Scientist: A loop tyrosine, with an arginine beside it, marks the site on our target, a DUF4326 domain-containing protein from Actinomycetes.

The target is: MAQRVKVEGDRYHGHVPEGATYVGRAAPGLKASPYNSPHSVGGKGCRTCGGRVHERSEVIELYRAHLREHPELVERARQELAGQDLACWCKPDQECHADVLLAVVAGQEP

The starting nanobody is: QWQLVESGGGLVQAGGSLRLSCTASGFTFSDYPMGWYRQTAGNEREWVAAILTDGSTDYADSVKGRFTISRDNAKNTVYLQMNSLKPEDTAVYYCAAETEEISDLDEDDYYWGQGTPVTVSS

Co-folded model of the target and the binder:
């Protein structure tokens, strides 16, 4: 079963585990994924939402809405990411947009 | 108020060299990794080089061997020495103070300078 995996190493020496596909934002040595989240958690506010402050659960729901608005991205994800572990930076005990991607690739609707 | 001021950009012939400087104020400079990024019109900013608080460095493949990042914590300044310049290095160069951790969902805590333009002519 495909799983979410954490990028190994620090910000500048991040390594995507073998066989996984990176789905996060641009970082040194890692190109931004077309599947990254356009929305942000936290007190500086989400630039996409004009500075509105989001809790993590809200950002996850906004990511689902983003996928619903872009059925071509969902189709691409189901073709490209099928059977692949998805690598991101979020801590294992935090919800992440990669969890949404895994479910959608497995056939759930966003 | 955090400020970053880049300088040292200009027009240079291919094969030439430039040294960029970025002077920081308003924060404890030595506590932050520093990076250089560059941007051409119509494109996203591209990471170029980083220097960590412990002095370790890393570079994008396109500049490795040609560019050297360094820092002087006593002067609150980060440098980018650019050698063997190519026309494709033409861009506006930005320095950034970065957080030590990266997150896919949390807001990035970047402070950016205004940029210094670099043009490499053939």
């Amino acid at each position: 079963m495909a799983q979410r995996v954490k990028v190994e190493g620090d910000r500048y020496h991040g390594h995507v585990p073998e066989g996984a596909t990176y789905v996060g934002r641009a970082a040194p040595g890692l190109k931004a994924s077309p599947y990254n989240s356009p929305h942000s958690v936290g007190g500086k506010g989400c630039r996409t939402c004009g500075g509105r402050v989001h809790e993590r659960s809200e950002v996850i729901e906004l990511y689902r809405a983003h996928l619903r608005e872009h059925p071509e991205l969902v189709e691409r994800a189901r073709q490209e990411l099928a059977g692949q572990d998805l690598a991101c930076w979020c801590k294992p005990d935090q919800e992440c947009h990669a969890d949404v991607l895994l479910a959608v690739v497995a056939g759930q609707e966003p | 108020q955090w400020q970053l001021v880049e300088s040292g950009g200009g027009l240079v012939q291919a094969g030439g060299s430039l040294r960029l400087s970025c002077t920081a104020s308003g924060f404890t400079f030595s506590d932050y990794p520093m990076g250089w990024y560059r941007q051409t019109a119509g494109n996203e900013r591209e990471w170029v080089a980083a220097i960590l608080t412990d002095g370790s460095t890393d570079y994008a493949d396109s500049v490795k061997g040609r560019f050297t990042i360094s820092r002087d914590n006593a002067k609150n300044t980060v440098y980018l020495q650019m050698n063997s310049l190519k026309p494709e290095d033409t861009a506006v160069y930005y320095c950034a103070a970065e957080t030590e951790e990266i997150s896919d969902l949390d807001e990035d805590d970047y402070y950016w300078g205004q940029g210094t333009p670099v043009t490499v002519s053939s």

Numbering runs sequentially along each chain, without an antibody scheme.

Colleague: Every structure and binding outcome here is a computed prediction, with no assay behind it.

Scientist: In the binder's CDR3, S103 only grazes target R25, R56, W89 and C90. Does the S103->N mutant hold on as well as before?

Colleague: Yes, and it is predicted to do better, becoming the incumbent, the design we build on. N103 hydrogen-bonds to target R56 and Q94, and through its backbone to R25, while resting against C90. The amide's longer reach may help.

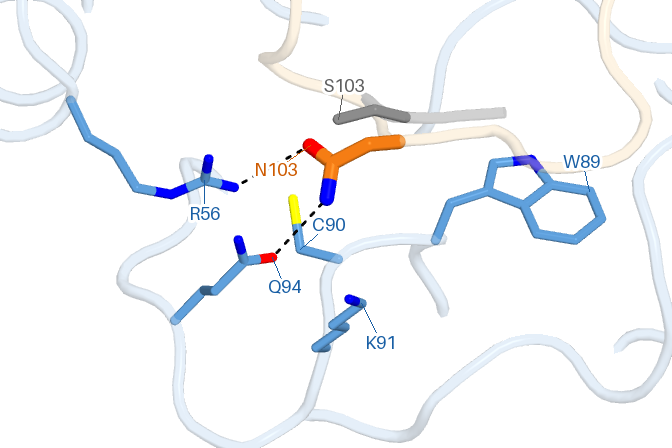
S103->N near target R56, C90 and Q94, with the old side chain gray, the new orange and target residues blue. In every panel, a dashed line is a polar contact in that particular model; some don't hold up in repeat predictions, and the text doesn't count them.

Scientist: CDR3's Y110 lies against target R11 and hydrogen-bonds to it. Is binding preserved with Y110->E?

Colleague: Essentially preserved, in the prediction, so the incumbent stays. Glutamate forms a salt bridge with R11 and a backbone hydrogen bond to target K44, perhaps just repaying the loss of the ring.

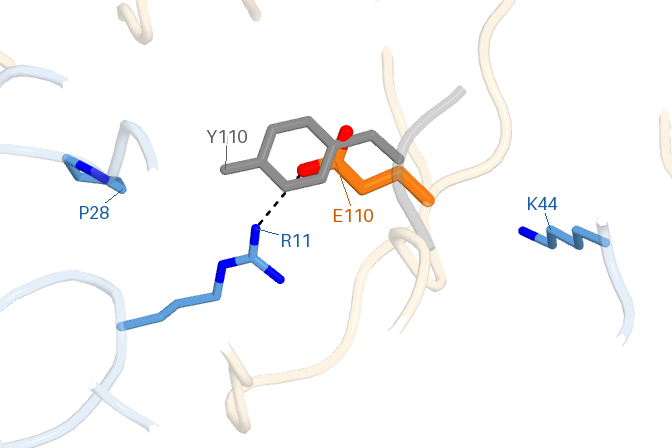
Y110->E beside target R11, P28 and K44.

Scientist: In CDR2, S56 has no steady contact, while D58 touches and hydrogen-bonds to target H13. Is binding lower or higher after S56->G/D58->L/Y110->E?

Colleague: Predicted binding is far higher, and all three changes carry forward. G56 remains without a partner, L58 settles against target Y12, and E110 bonds as before. Since Y110->E alone is neutral, leucine's nonpolar contact is an appealing explanation, but nothing isolates it.

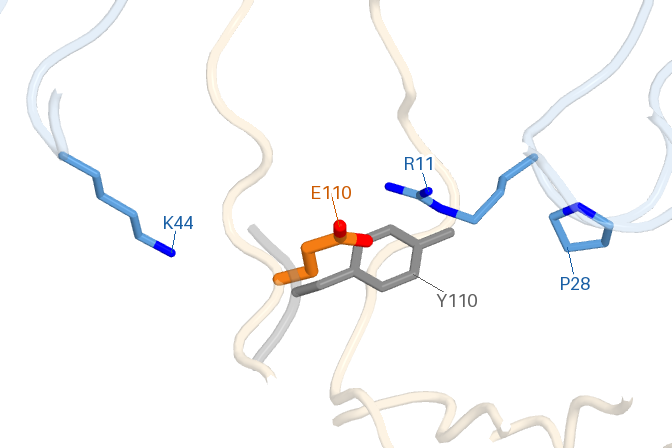
The Y110->E change with target R11, P28 and K44.

Scientist: CDR3's I102 nestles among target R11, R25 and W89. How would I102->F change the interaction?

Colleague: It is expected to weaken it, so isoleucine stays. The ring also reaches target A27, but binder E100, L105 and D106 lose contacts, suggesting that the bulk displaces the loop.

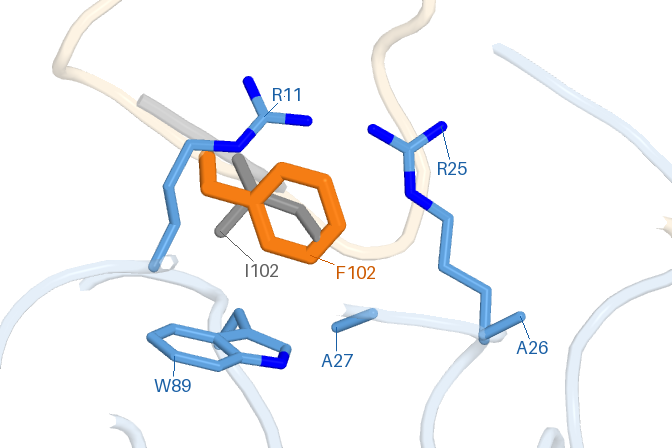
I102->F among target R11, R25, A27 and W89.

Scientist: CDR3's E98 salt-bridges target R11 and hydrogen-bonds to Y12. Does E98->R still hold on as well?

Colleague: Just as well, as modelled, though E98 is kept. Arginine puts like charge beside R11, yet still touches it and bonds to Y12 through its backbone. That salt bridge appears dispensable.

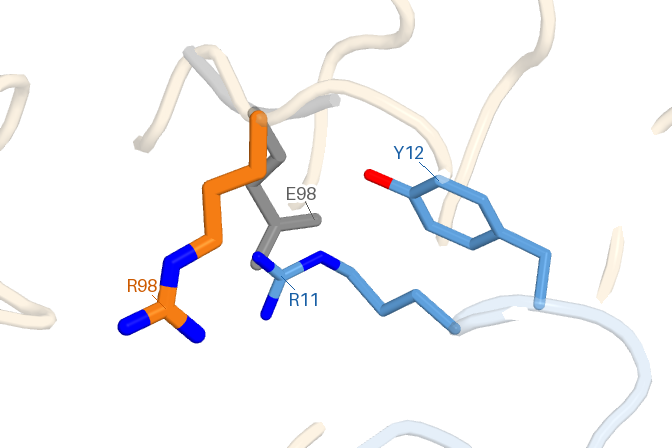
E98->R next to target R11 and Y12.

Scientist: CDR3's E107 pairs backbones with target V41 and leans on K44. Is binding preserved with E107->D?

Colleague: Preserved and improved, the prediction says, making this the incumbent. D107's backbone hydrogen-bonds to target K44, but the V41 pairing goes, as do binder D106's bonds to target R25 and R56. The contacts don't explain the gain.

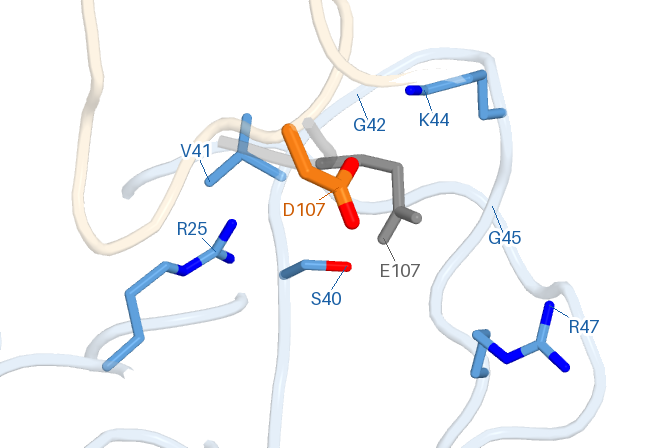
E107->D near target S40, V41 and K44.

Scientist: Binder E110 now rests on target R11, salt-bridges R11 and R25, and bonds to K44. Is binding lower or higher after E110->D?

Colleague: Lower, as computed, so glutamate stays. Aspartate keeps the salt bridges but loses the snug R11 contact and the backbone bond to K44. Length seems to matter beyond charge.

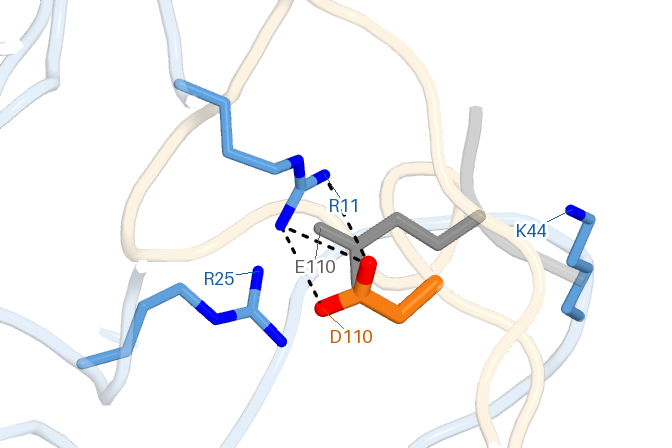
E110->D with target R11, R25 and K44.

Scientist: Back at binder I102, against target R11, R25 and W89, what would I102->P do to the interaction?

Colleague: Weaken it, by prediction, so it is dropped. Proline misses R25, and binder E101 loses its backbone bond to R11. A compact, rigid ring probably fits this stretch poorly.

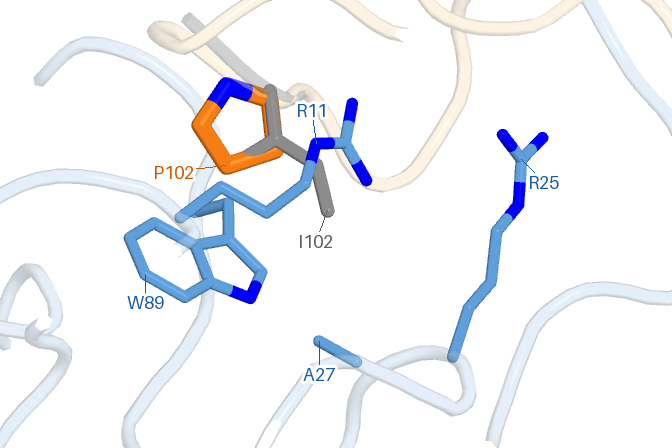
I102->P among target R11, R25, A27 and W89.

Scientist: In CDR3, D104 hydrogen-bonds to the target backbone at R25 and W89. L105 pairs backbones with target V41 and touches R56 and V59, while Y111 meets target K44. Does D104->S/L105->P/Y111->H hold on as well?

Colleague: No, its modelled hold is weaker, and the incumbent stands. H111 still meets K44, but S104 touches only target C90, and P105 only W89. Serine lacks the carboxylate and proline the backbone NH, which could explain the vanished bonds, though no single change can be blamed.

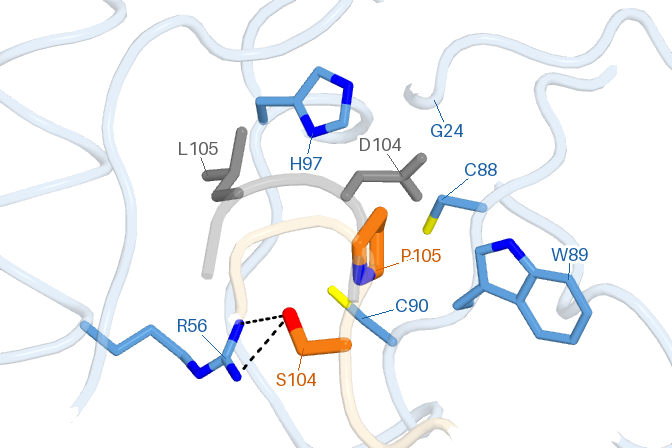
D104->S/L105->P near target R56, W89 and C90, with the old binder overlaid on the new pose.

Scientist: Binder N103 bonds to target R56 and Q94 and touches C90. Does binding survive N103->T?

Colleague: Yes, essentially intact in the prediction, and N103 stays. Threonine keeps the Q94 bond and adds a backbone bond to target R25, so reaching R56 looks optional.

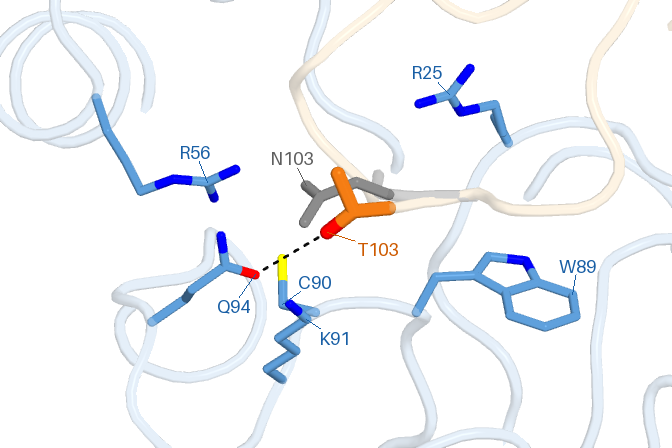
N103->T with target R25, R56, C90 and Q94.

Scientist: CDR3's D106 only brushes target V41 and R56. Is binding lower or higher after D106->V?

Colleague: Neither, as modelled, so D106 remains. Valine bonds to target R25 through its backbone, suggesting that the side chain matters little here.

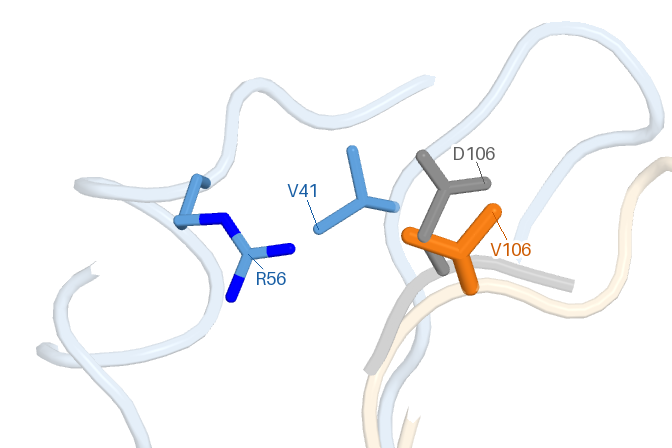
D106->V beside target V41 and R56.

Scientist: Binder N103 still has target R56, C90 and Q94 as partners. How would the reversal, N103->S, change the interaction?

Colleague: It isn't expected to, and the incumbent is unchanged. Serine makes just a backbone bond to target R25, while binder D109 gains a salt bridge with target R11. Asparagine's earlier advantage may depend on the surrounding sequence.

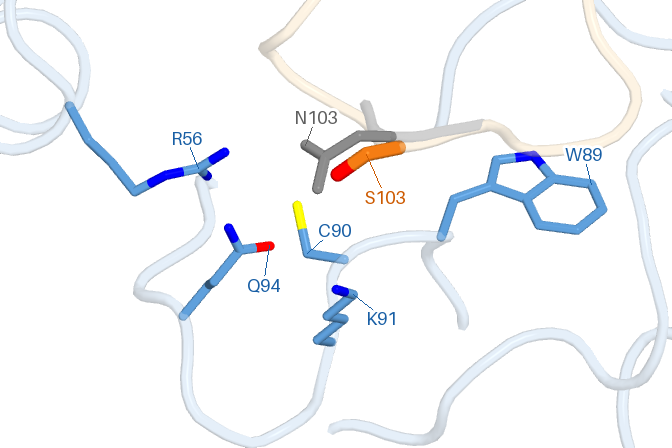
N103->S near target R56, C90 and Q94.

Scientist: CDR3's D109 hardly reaches target K44. Does D109->N hold on as well?

Colleague: Yes, and even better by prediction, so it becomes the incumbent. N109 merely skims target R11, while binder D104 trades a bond with target R25 for one with C90. The benefit may be indirect, as the contacts offer no clear cause.

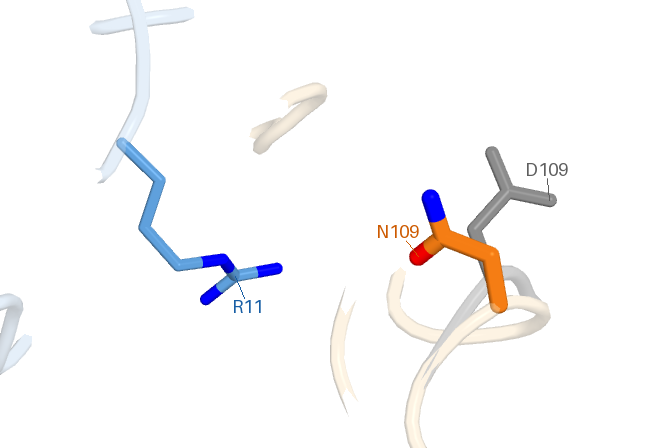
D109->N beside target R11.

Scientist: CDR2's L58 rests against target Y12. Is binding preserved with L58->Y?

Colleague: No, predicted binding falls, and leucine stays. Tyrosine keeps Y12 and hydrogen-bonds to target H13, but framework Y37 and W47 lose contact with target A26 and G29, respectively. The larger ring may tilt the binder.

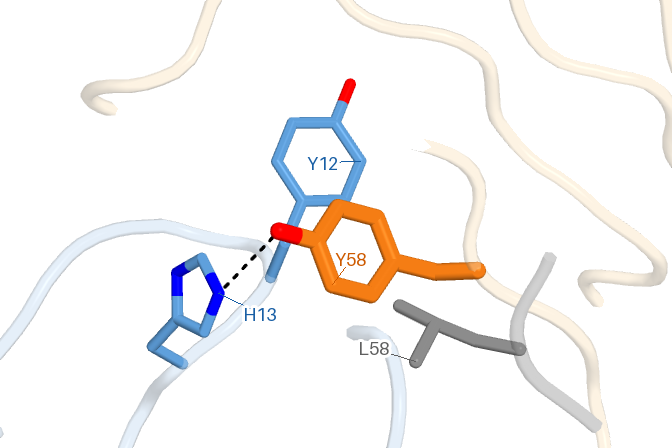
L58->Y with target Y12 and H13.

Scientist: CDR2's A50 also touches target Y12. Is binding lower or higher after A50->F?

Colleague: Lower, as computed, so alanine is kept. Phenylalanine meets target Y12 and P28, yet framework Y37, E44 and W47 lose contacts. It plausibly acts as a wedge.

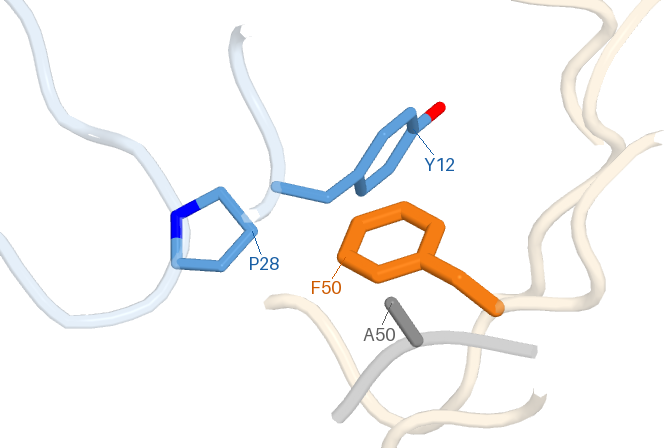
A50->F next to target Y12 and P28.

Scientist: Binder D107 bonds through its backbone to target K44. How would D107->N change the interaction?

Colleague: The prediction suggests it wouldn't, so D107 stays. Asparagine keeps that bond and adds others to target S40, V41 and G45, without evident benefit. Negative charge seems unnecessary here.

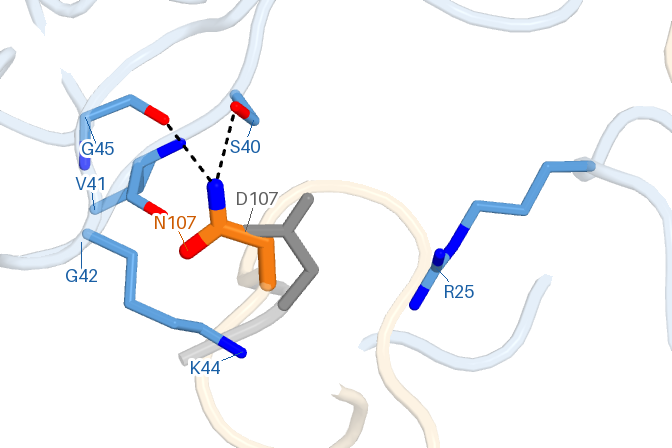
D107->N among target S40, V41, K44 and G45.

Scientist: Returning to binder L58, on target Y12, does L58->W hold on as well?

Colleague: No, it is predicted to hold far less well and is dropped. Tryptophan touches target Y12 and H13, but binder Y37 leaves target A26, and binder E101 loses its backbone bond to target R11. As with tyrosine, bulk probably disturbs the wider fit.

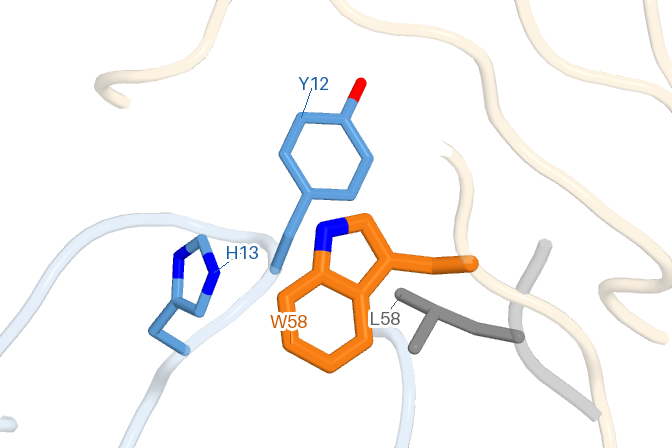
L58->W with target Y12 and H13.

Scientist: Which design is best overall?

Colleague: The one carrying S56->G/D58->L/S103->N/E107->D/D109->N/Y110->E, predicted to bind far better than the start, with a confidently modelled interface.

Its sequence is: QWQLVESGGGLVQAGGSLRLSCTASGFTFSDYPMGWYRQTAGNEREWVAAILTDGGTLYADSVKGRFTISRDNAKNTVYLQMNSLKPEDTAVYYCAAETEEINDLDDDNEYWGQGTPVTVSS

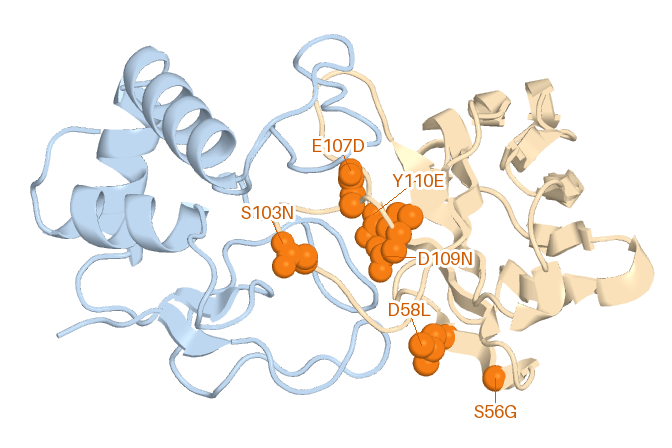
The final complex, with the target pale blue, the binder pale orange and side chains that differ from the start as orange spheres.

Scientist: So what does this target want from a binder?

Colleague: The predictions favor modest nonpolar side chains around target Y12, supplied by binder P33, A50, L52 and L58, with framework Y37 and W47 lying along target A26 to G29. In CDR3, they favor branched, hydrophobic I102 against target R11, R25 and W89, and glutamate over aspartate at 110, facing those arginines. Binder D104 and L105 are best kept, gripping the target backbone around W89 and at V41. A short polar side chain suits binder position 107 and asparagine suits 109, while 98, 103 and 106 tolerate the alternatives tried.

They argue against aromatics at binder positions 50, 58 and 102, proline at 102, and the combined change at 104, 105 and 111. An extra local contact seems to be worth little if it unsettles the rest of the interface.